Side-chain changes in a minibinder against a Streptococcus intermedius phosphopantetheinyl transferase

A phenylalanine on a target loop, surrounded by five side chains of the starting binder, is the most distinctive residue of this site. The target is a 4'-phosphopantetheinyl transferase family protein from Streptococcus intermedius, and the binder is a helical protein of 64 residues. All structures and binding outcomes here are computed, not measured.

Target sequence: MKIYYLDLGQIPISNDSRVSVYLSDDRKKIQSNYCFLSDIRRSIYSEILMKYCIKKSTDITEPIVIFRDLNNKPFVKYPNIYFNVSHSNNIVVCAIDNGQVGVDIEFHDPLLKDDLEKNSLIFSLSEKLYLNKYNCINTFYNLWCLKESFLKFTGEGIVGNNLSENEFLAKYNFNEYFFKYYDNKKIVSEIVPFLTDYSLAITHTTIEKIELVFVDYLELQAYF

Starting binder sequence: MEEKIVKLLIKKYGIDPSNIERMKKRVKEVVEFMEKLGIDPDKLDDEKLVKLVKFYYDRLFYRW

Predicted starting complex, target first:
């Protein structure tokens, strides 16, 4: 499995118009539904990164066609190509594998921690006890990130009690691996060591090495 | 409260004027979700409030 990432802080604003010509009509329609101007740039590079990752993983020379399910989750119809995207602050990530995958990245905003971690609808009792014992911003965002990576794997949104029911700290923790049975499949959720002030989590169906790949924006241009 | 949140979001994140009504509807949904979580928006200072609303907004409406 590979996780590709971009740092938008390292991409000149002049590059945005250059790469926008390669957006699909579906992405342009989705962007017109975004309410906030601050989100447009992340949306552009999210799609560009998806197409880059798919092209790197295949011998396809034709334009990449991205489809969306009923929950707007992007997918491709190429055999054995699964991917998932996430963004937070300046970072955009795309995980790609030959099996189902969910990825989440979270910037460590210290202003939000105390209000997020108090919530029993988000965290189980055992998770709250763990957060109280290891009271640091990394521990909180790692746990949140694991929960989100699982929901992204299933394609579900944040609903009612599905956050607290998706427990990661109970008796199933084996050396930083969190495994569950979902739809009669063994799945693994894990924290991926990443940049300072970020948490990165992946949920997938295989126990394989995870490779982190930084993508320079000039390399994106090689595939467009 | 919702009008206050809307003004804070516009100030911090910007908006295309054509999206104001959609954003107001979505802010109402975010506030209702936060209240189900036991979060009282009236007890948050403006900086925490706008960031926390945006945090949940993104996870409800901008997952991909």
């Amino acid at each position: 499995m590979k996780i590709y990432y971009l740092d938008l802080g390292q991409i000149p604003i002049s590059n945005d118009s250059r790469v926008s010509v390669y957006l699909s009509d579906d992405r342009k329609k989705i962007q017109s539904n975004y309410c906030f101007l601050s989100d447009i740039r992340r949306s552009i590079y999210s799609e560009i990164l998806m197409k880059y990752c798919i092209k790197k993983s295949t011998d396809i020379t034709e334009p990449i066609v991205i489809f969306r399910d009923l929950n707007n989750k992007p997918f491709v119809k190429y055999p054995n190509i699964y991917f998932n995207v996430s963004h937070s602050n300046n970072i955009v990530v795309c995980a790609i594998d030959n099996g189902q995958v969910g990825v989440d990245i979270e910037f460590h905003d210290p202003l939000l921690k105390d209000d997020l971690e108090k919530n029993s609808l988000i965290f189980s009792l055992s998770e709250k006890l763990y957060l109280n014992k290891y009271n640091c911003i990394n521990t909180f965002y790692n746990l949140w990130c694991l929960k989100e990576s699982f929901l992204k794997f299933t394609g579900e949104g944040i609903v009612g009690n599905n956050l607290s029911e998706n427990e990661f700290l109970a008796k199933y923790n084996f050396n930083e691996y969190f495994f569950k049975y979902y739809d009669n499949k063994k799945i693994v959720s894990e924290i991926v060591p990443f940049l300072t002030d970020y948490s990165l989590a992946i949920t997938h169906t295989t126990i394989e090495k995870i490779e982190l790949v930084f993508v320079d924006y000039l390399e994106l241009q090689a595939y467009f | 409260m919702e009008e206050k949140i809307v003004k804070l979001l516009i100030k911090k994140y910007g908006i295309d004027p054509s999206n104001i009504e959609r954003m107001k509807k979505r802010v109402k949904e975010v506030v209702e979700f936060m209240e189900k979580l036991g979060i009282d928006p009236d007890k948050l200072d403006d900086e925490k409030l706008v960031k926390l609303v945006k945090f949940y907004y993104d996870r409800l409406f901008y997952r991909w």

That phenylalanine, target F36, meets binder L9, Y13, M23, K54 and Y57. The binder's third helix also lays L52 and F55 against target L112 and L116, and pairs K48, K51, K54 and R59 with target D115, D109, D39 and E106, respectively. The binder's terminal W64 rests against target N71 to P74 and K152. Each mutant is made from, and compared with, the working design, meaning the best design so far.

Carrying W64N, the modelled complex appears less stable than that of the starting design. The tryptophan hydrogen-bonds to the backbone of target N71 and lies against N72, K73, P74 and K152, whereas asparagine keeps only the P74 contact. The small neutral amide probably offers too little in exchange for the indole's broad surface.

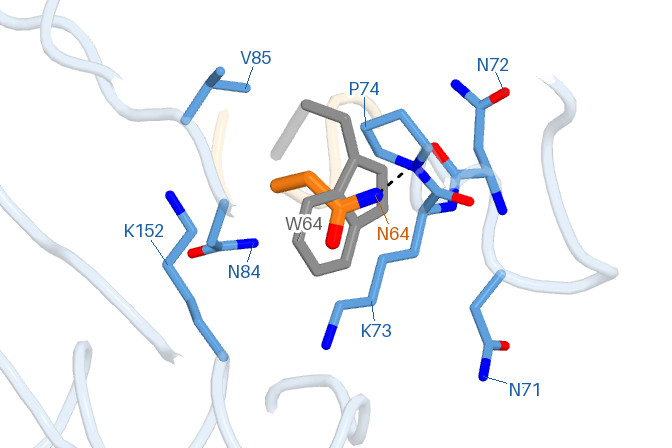
W64N near target N71 to P74 and K152, with the old side chain gray, the new one orange and target residues blue. Throughout, dashed lines are the polar contacts of just the one model drawn; only those that persist from model to model count as bonds in the text.

For mutant K54D/L60H, predicted affinity goes down. Aspartate at binder position 54 gives up contact with target F36 and turns the salt bridge with target D39 into a meeting of like charges. Histidine at position 60 touches target V159, where leucine touched I158. Charge repulsion is a plausible cause, although the two changes are not separated.

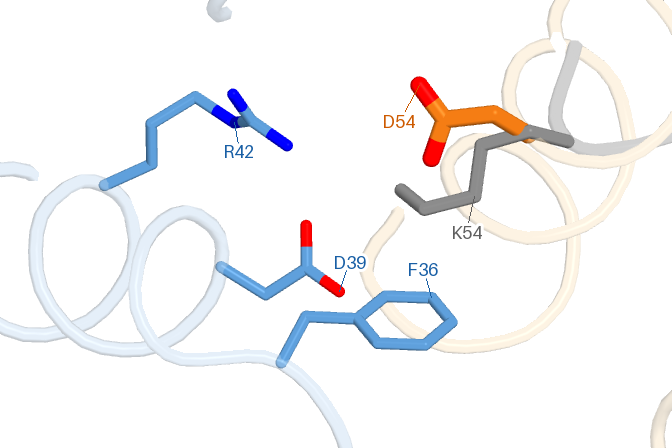
K54D beside target F36, D39 and R42.

Following K48Y/F55V, computed affinity for the target decreases sharply. Binder Y48 replaces the salt bridge to target D115 with a hydrogen bond and adds contact with target L111 and L112. Further along the third helix, V55 only grazes target L112, whereas phenylalanine spanned L112, L116 and W144. Uncovering this hydrophobic patch may explain the loss, but either change could contribute.

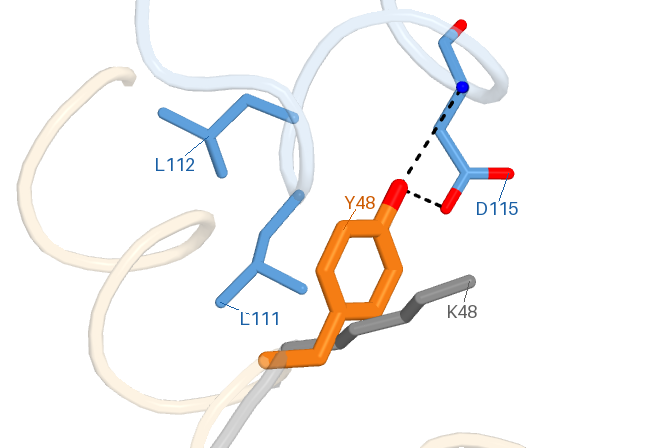
K48Y beside target L111, L112 and D115.

Carrying D16Y/R22M, the binder forms a predicted interaction that roughly matches that of the working design. In the binder's first loop, Y16 gains a backbone hydrogen bond with target C35 and leans on target L37. In the second helix, M22 still touches target C35 but loses the arginine's hydrogen bond and packing with N33. These effects may cancel, and neither change is kept.

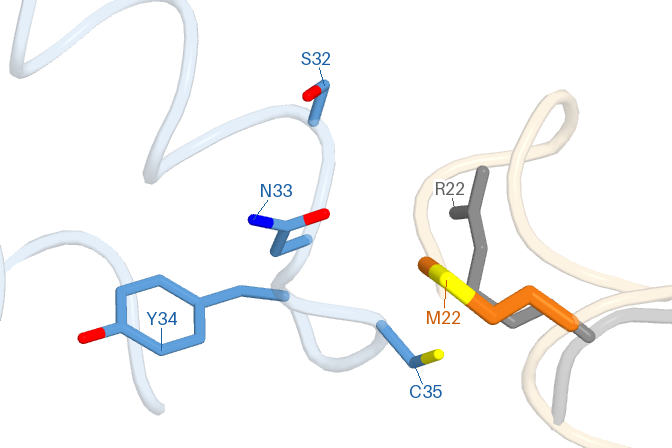
R22M beside target S32, N33, Y34 and C35.

Introducing G14E into the binder raises its predicted affinity. This loop position keeps its backbone hydrogen bond with target L37 and now has a side chain to rest against that leucine. Nearby, binder I15 reaches target F36 and binder D16 forms a backbone hydrogen bond with target C35, although binder Y13 lets go of target S38. The glutamate forms no salt bridge with the target, so the benefit probably lies in a closer fit of the loop. G14E enters the working design.

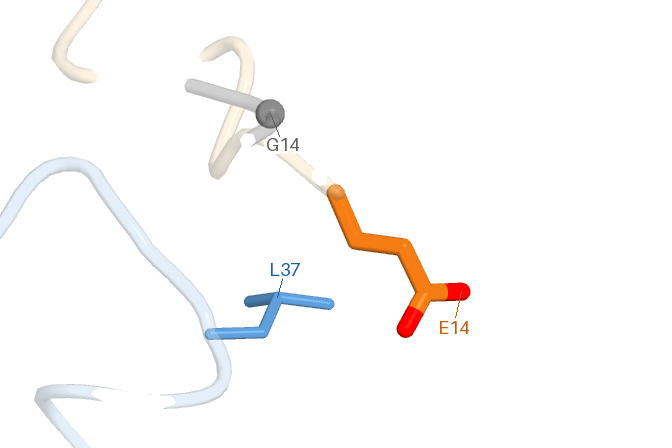
G14E beside target L37.

With I15V/R59Y, the modelled complex appears about as stable as that of the working design. Valine at binder loop position 15 touches target F36, as isoleucine did. In the third helix, tyrosine gives up the arginine's salt bridge to target E106, stays against W144, and adds contact with I158 and a hydrogen bond to E148. The pair is not carried forward.

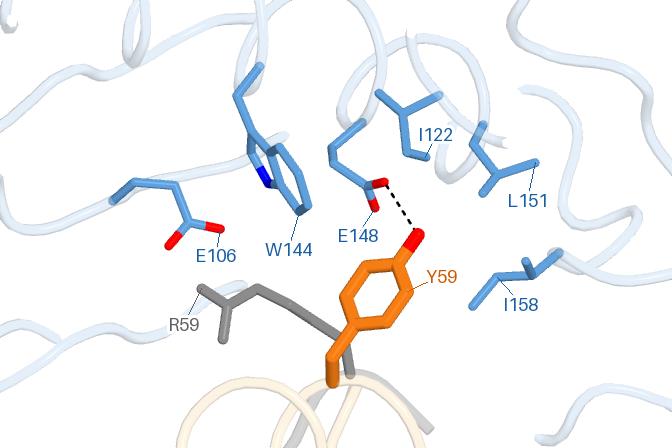
R59Y among target E106, W144, E148 and I158.

For R59Y alone, predicted affinity is essentially flat. The tyrosine again trades target E106 for E148 and I158, while binder F33 shifts from target I158 and V159 to L121. This looks like an even exchange, and it suggests that I15V has little effect in the preceding mutant. The working design retains arginine.

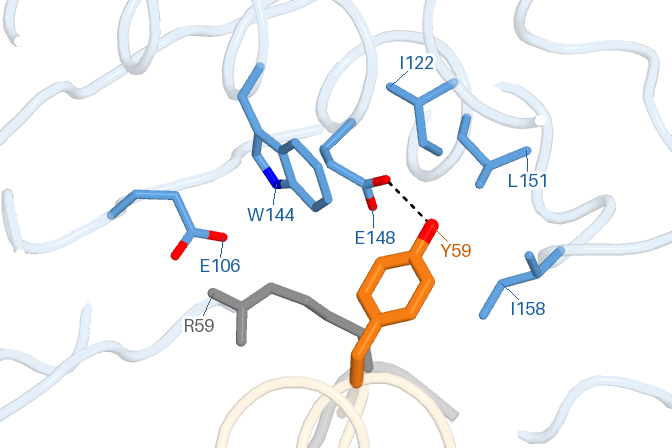
R59Y as a single change, with target E106, W144, E148 and I158.

Following F33Y/D42E, computed affinity is maintained. Tyrosine at position 33, in the binder's second helix, covers target I158 and V159 just as phenylalanine does. Binder loop position 42 makes no lasting contact with the target as either acid. Both changes are conservative, and neither is adopted.

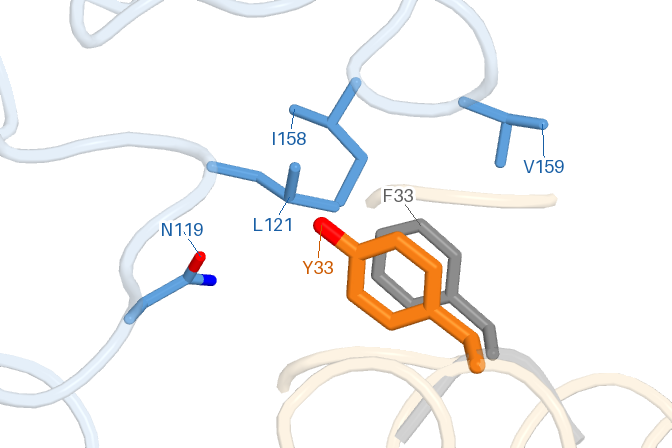
F33Y near target N119, L121, I158 and V159.

Carrying Y57F, the binder is predicted to interact more strongly than the working design does. This third-helix ring stays against target F36 and, without its hydroxyl, also contacts target C35. The hydroxyl has no hydrogen-bond partner on the target, so a wholly nonpolar ring may sit more comfortably beside these two residues. Y57F joins G14E in the working design.

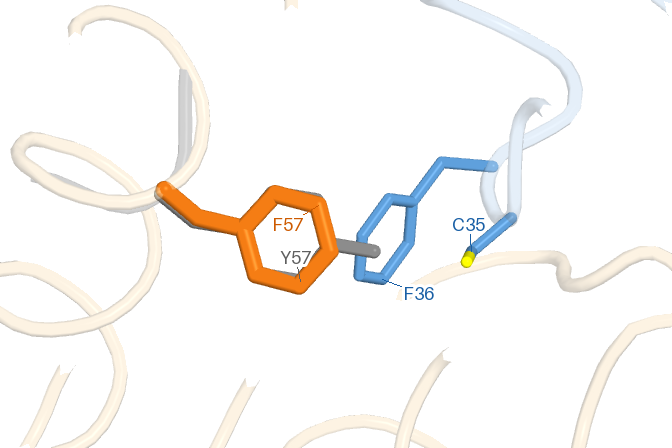
Y57F beside target C35 and F36.

Introducing R59Y into this updated binder leaves its predicted affinity about the same. The salt bridge to target E106 again gives way to a hydrogen bond with E148 and contact with I158, this time without the W144 contact. The exchange still seems balanced, and arginine stays.

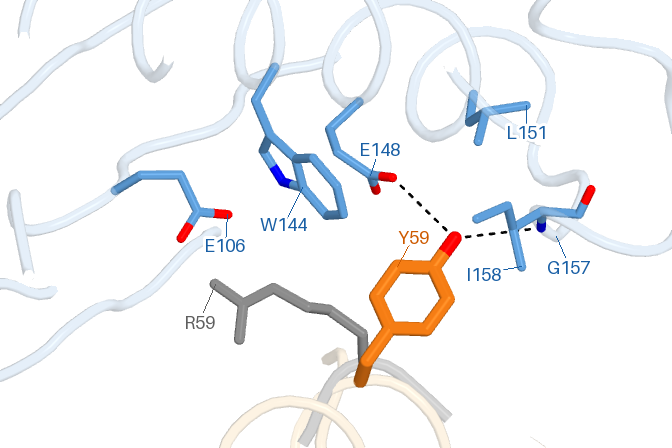
R59Y near target E106, W144, E148, G157 and I158.

Carrying W64V, the modelled complex appears far less stable than that of the working design. Valine merely brushes target R68, N72, P74 and V85, and the hydrogen bonds to target R27 and N71 disappear. Elsewhere, binder N19 loses contacts with target S32 to Y34. As with asparagine, a small uncharged side chain seems unable to secure the binder's terminus.

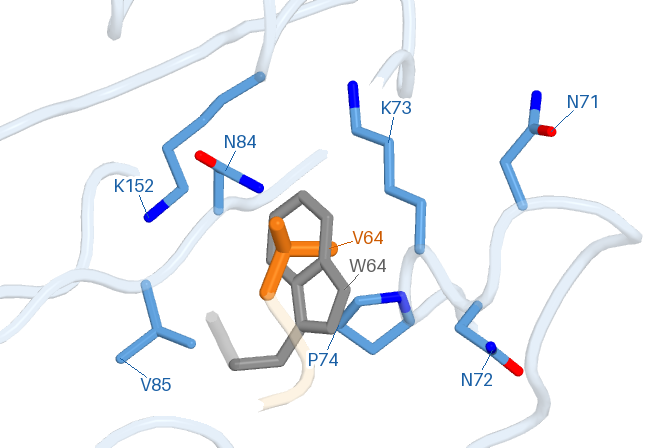
W64V near target N71 to P74, V85 and K152.

For mutant R22I/R59Y, predicted affinity goes up. Binder I22 loses the hydrogen bond to target N33 but lies against both N33 and C35, while Y59 contacts target W144, E148 and I158 and hydrogen-bonds to E148. Because R59Y alone is neutral in the same background, the gain presumably comes from the isoleucine or from the combination. The earlier methionine at position 22, tested with D16Y, brings no gain, so hydrophobicity alone may not suffice. Both changes enter the working design.

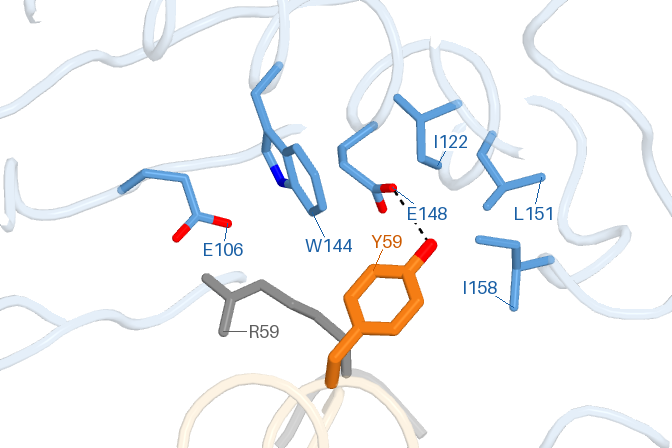
R59Y, made together with R22I, among target E106, W144, E148 and I158.

Following K54M, computed affinity falls far below that of the working design. Methionine preserves the contact with target F36 and removes a positive charge near target R42, but it cannot form the salt bridge with target D39. Together with the mutant containing K54D, this suggests that the lysine's charge pairing matters and that its aliphatic length is not enough.

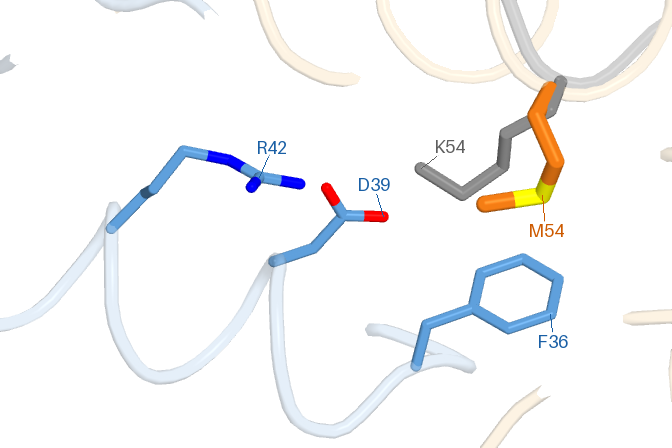
K54M beside target F36, D39 and R42.

Carrying K48V, the binder forms a predicted interaction on a par with that of the working design. Valine loses the salt bridge to target D115 and only skims L111, L112 and D115, so this ion pair appears dispensable. The result also points toward F55V as the costly part of K48Y/F55V, although tyrosine at position 48 is not tested alone. The lysine is retained.

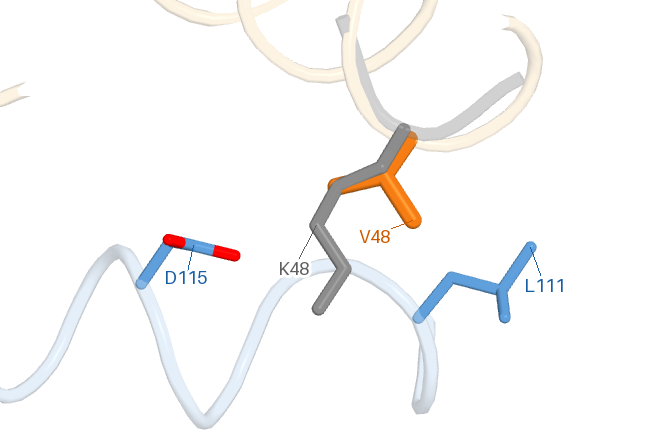
K48V beside target L111 and D115.

Introducing W64E into the binder keeps its predicted affinity about level. Glutamate gives up the tryptophan's contacts with target N71 to P74 and K152, but forms salt bridges with target R27 and R68 and rests against S46 and V85. These charge pairs plausibly supply the compensation that asparagine and valine lack. The working design keeps tryptophan.

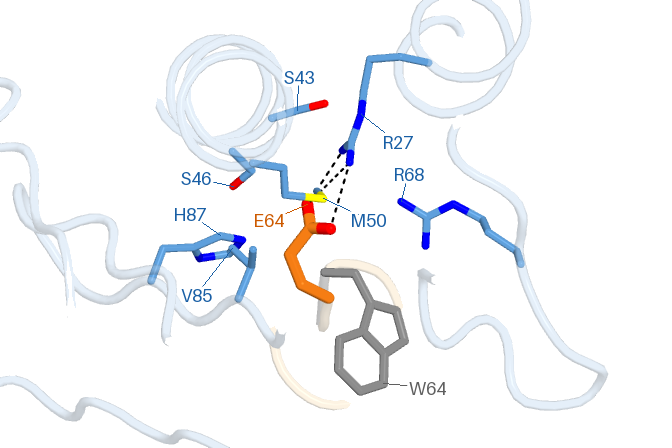
W64E among target R27, S46, R68 and V85.

With K51H, the modelled complex appears about as stable as that of the working design. Histidine, in the binder's third helix, replaces the salt bridge to target D109 with a hydrogen bond and close packing, and still touches target L111. Keeping both partners probably accounts for the tolerance. The change is not adopted.

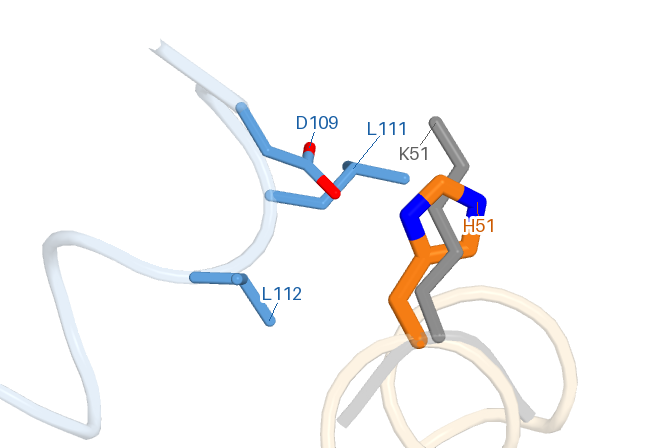
K51H beside target D109, L111 and L112.

For mutant I15W, predicted affinity is little changed. Tryptophan at this binder loop position touches target F36, as isoleucine and valine do, and its extra bulk finds no further partner on the target. Isoleucine stays.

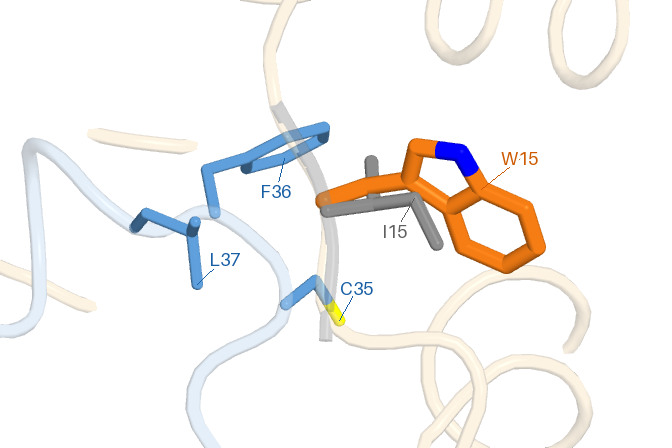
I15W beside target C35, F36 and L37.

The best design overall carries G14E/R22I/Y57F/R59Y. It is predicted to bind far better than the starting design, and its interface is modelled with confidence.

Final binder sequence: MEEKIVKLLIKKYEIDPSNIEIMKKRVKEVVEFMEKLGIDPDKLDDEKLVKLVKFYFDYLFYRW

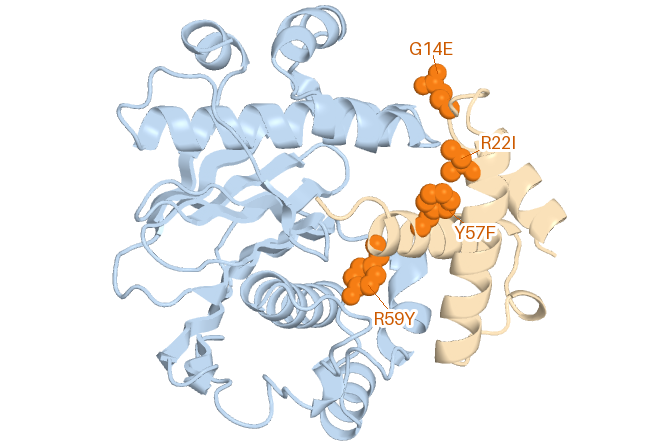
The final complex, with the target pale blue, the binder pale orange and the side chains that differ from the start as orange spheres.

The predictions favor a binder that fits closely around target C35, F36 and L37. Binder L9, Y13, I15 and M23 line this stretch, with phenylalanine preferred to tyrosine at position 57 and glutamate to glycine at position 14. Isoleucine at position 22 is favored in combination with tyrosine at position 59, which is neutral by itself. Along the binder's third helix, the models call for lysine at position 54 to pair with target D39 and, less certainly, a large hydrophobic residue at position 55 to cover target L112, L116 and W144. Binder position 64 is served either by tryptophan against target N71 to P74 or by glutamate reaching target R27 and R68.

Binder positions 15, 33, 42 and 51 tolerate the replacements tried, and position 48 tolerates valine. The predictions argue against removing or reversing the positive charge at position 54, against small neutral side chains at position 64, and probably against shrinking the side chain at position 55.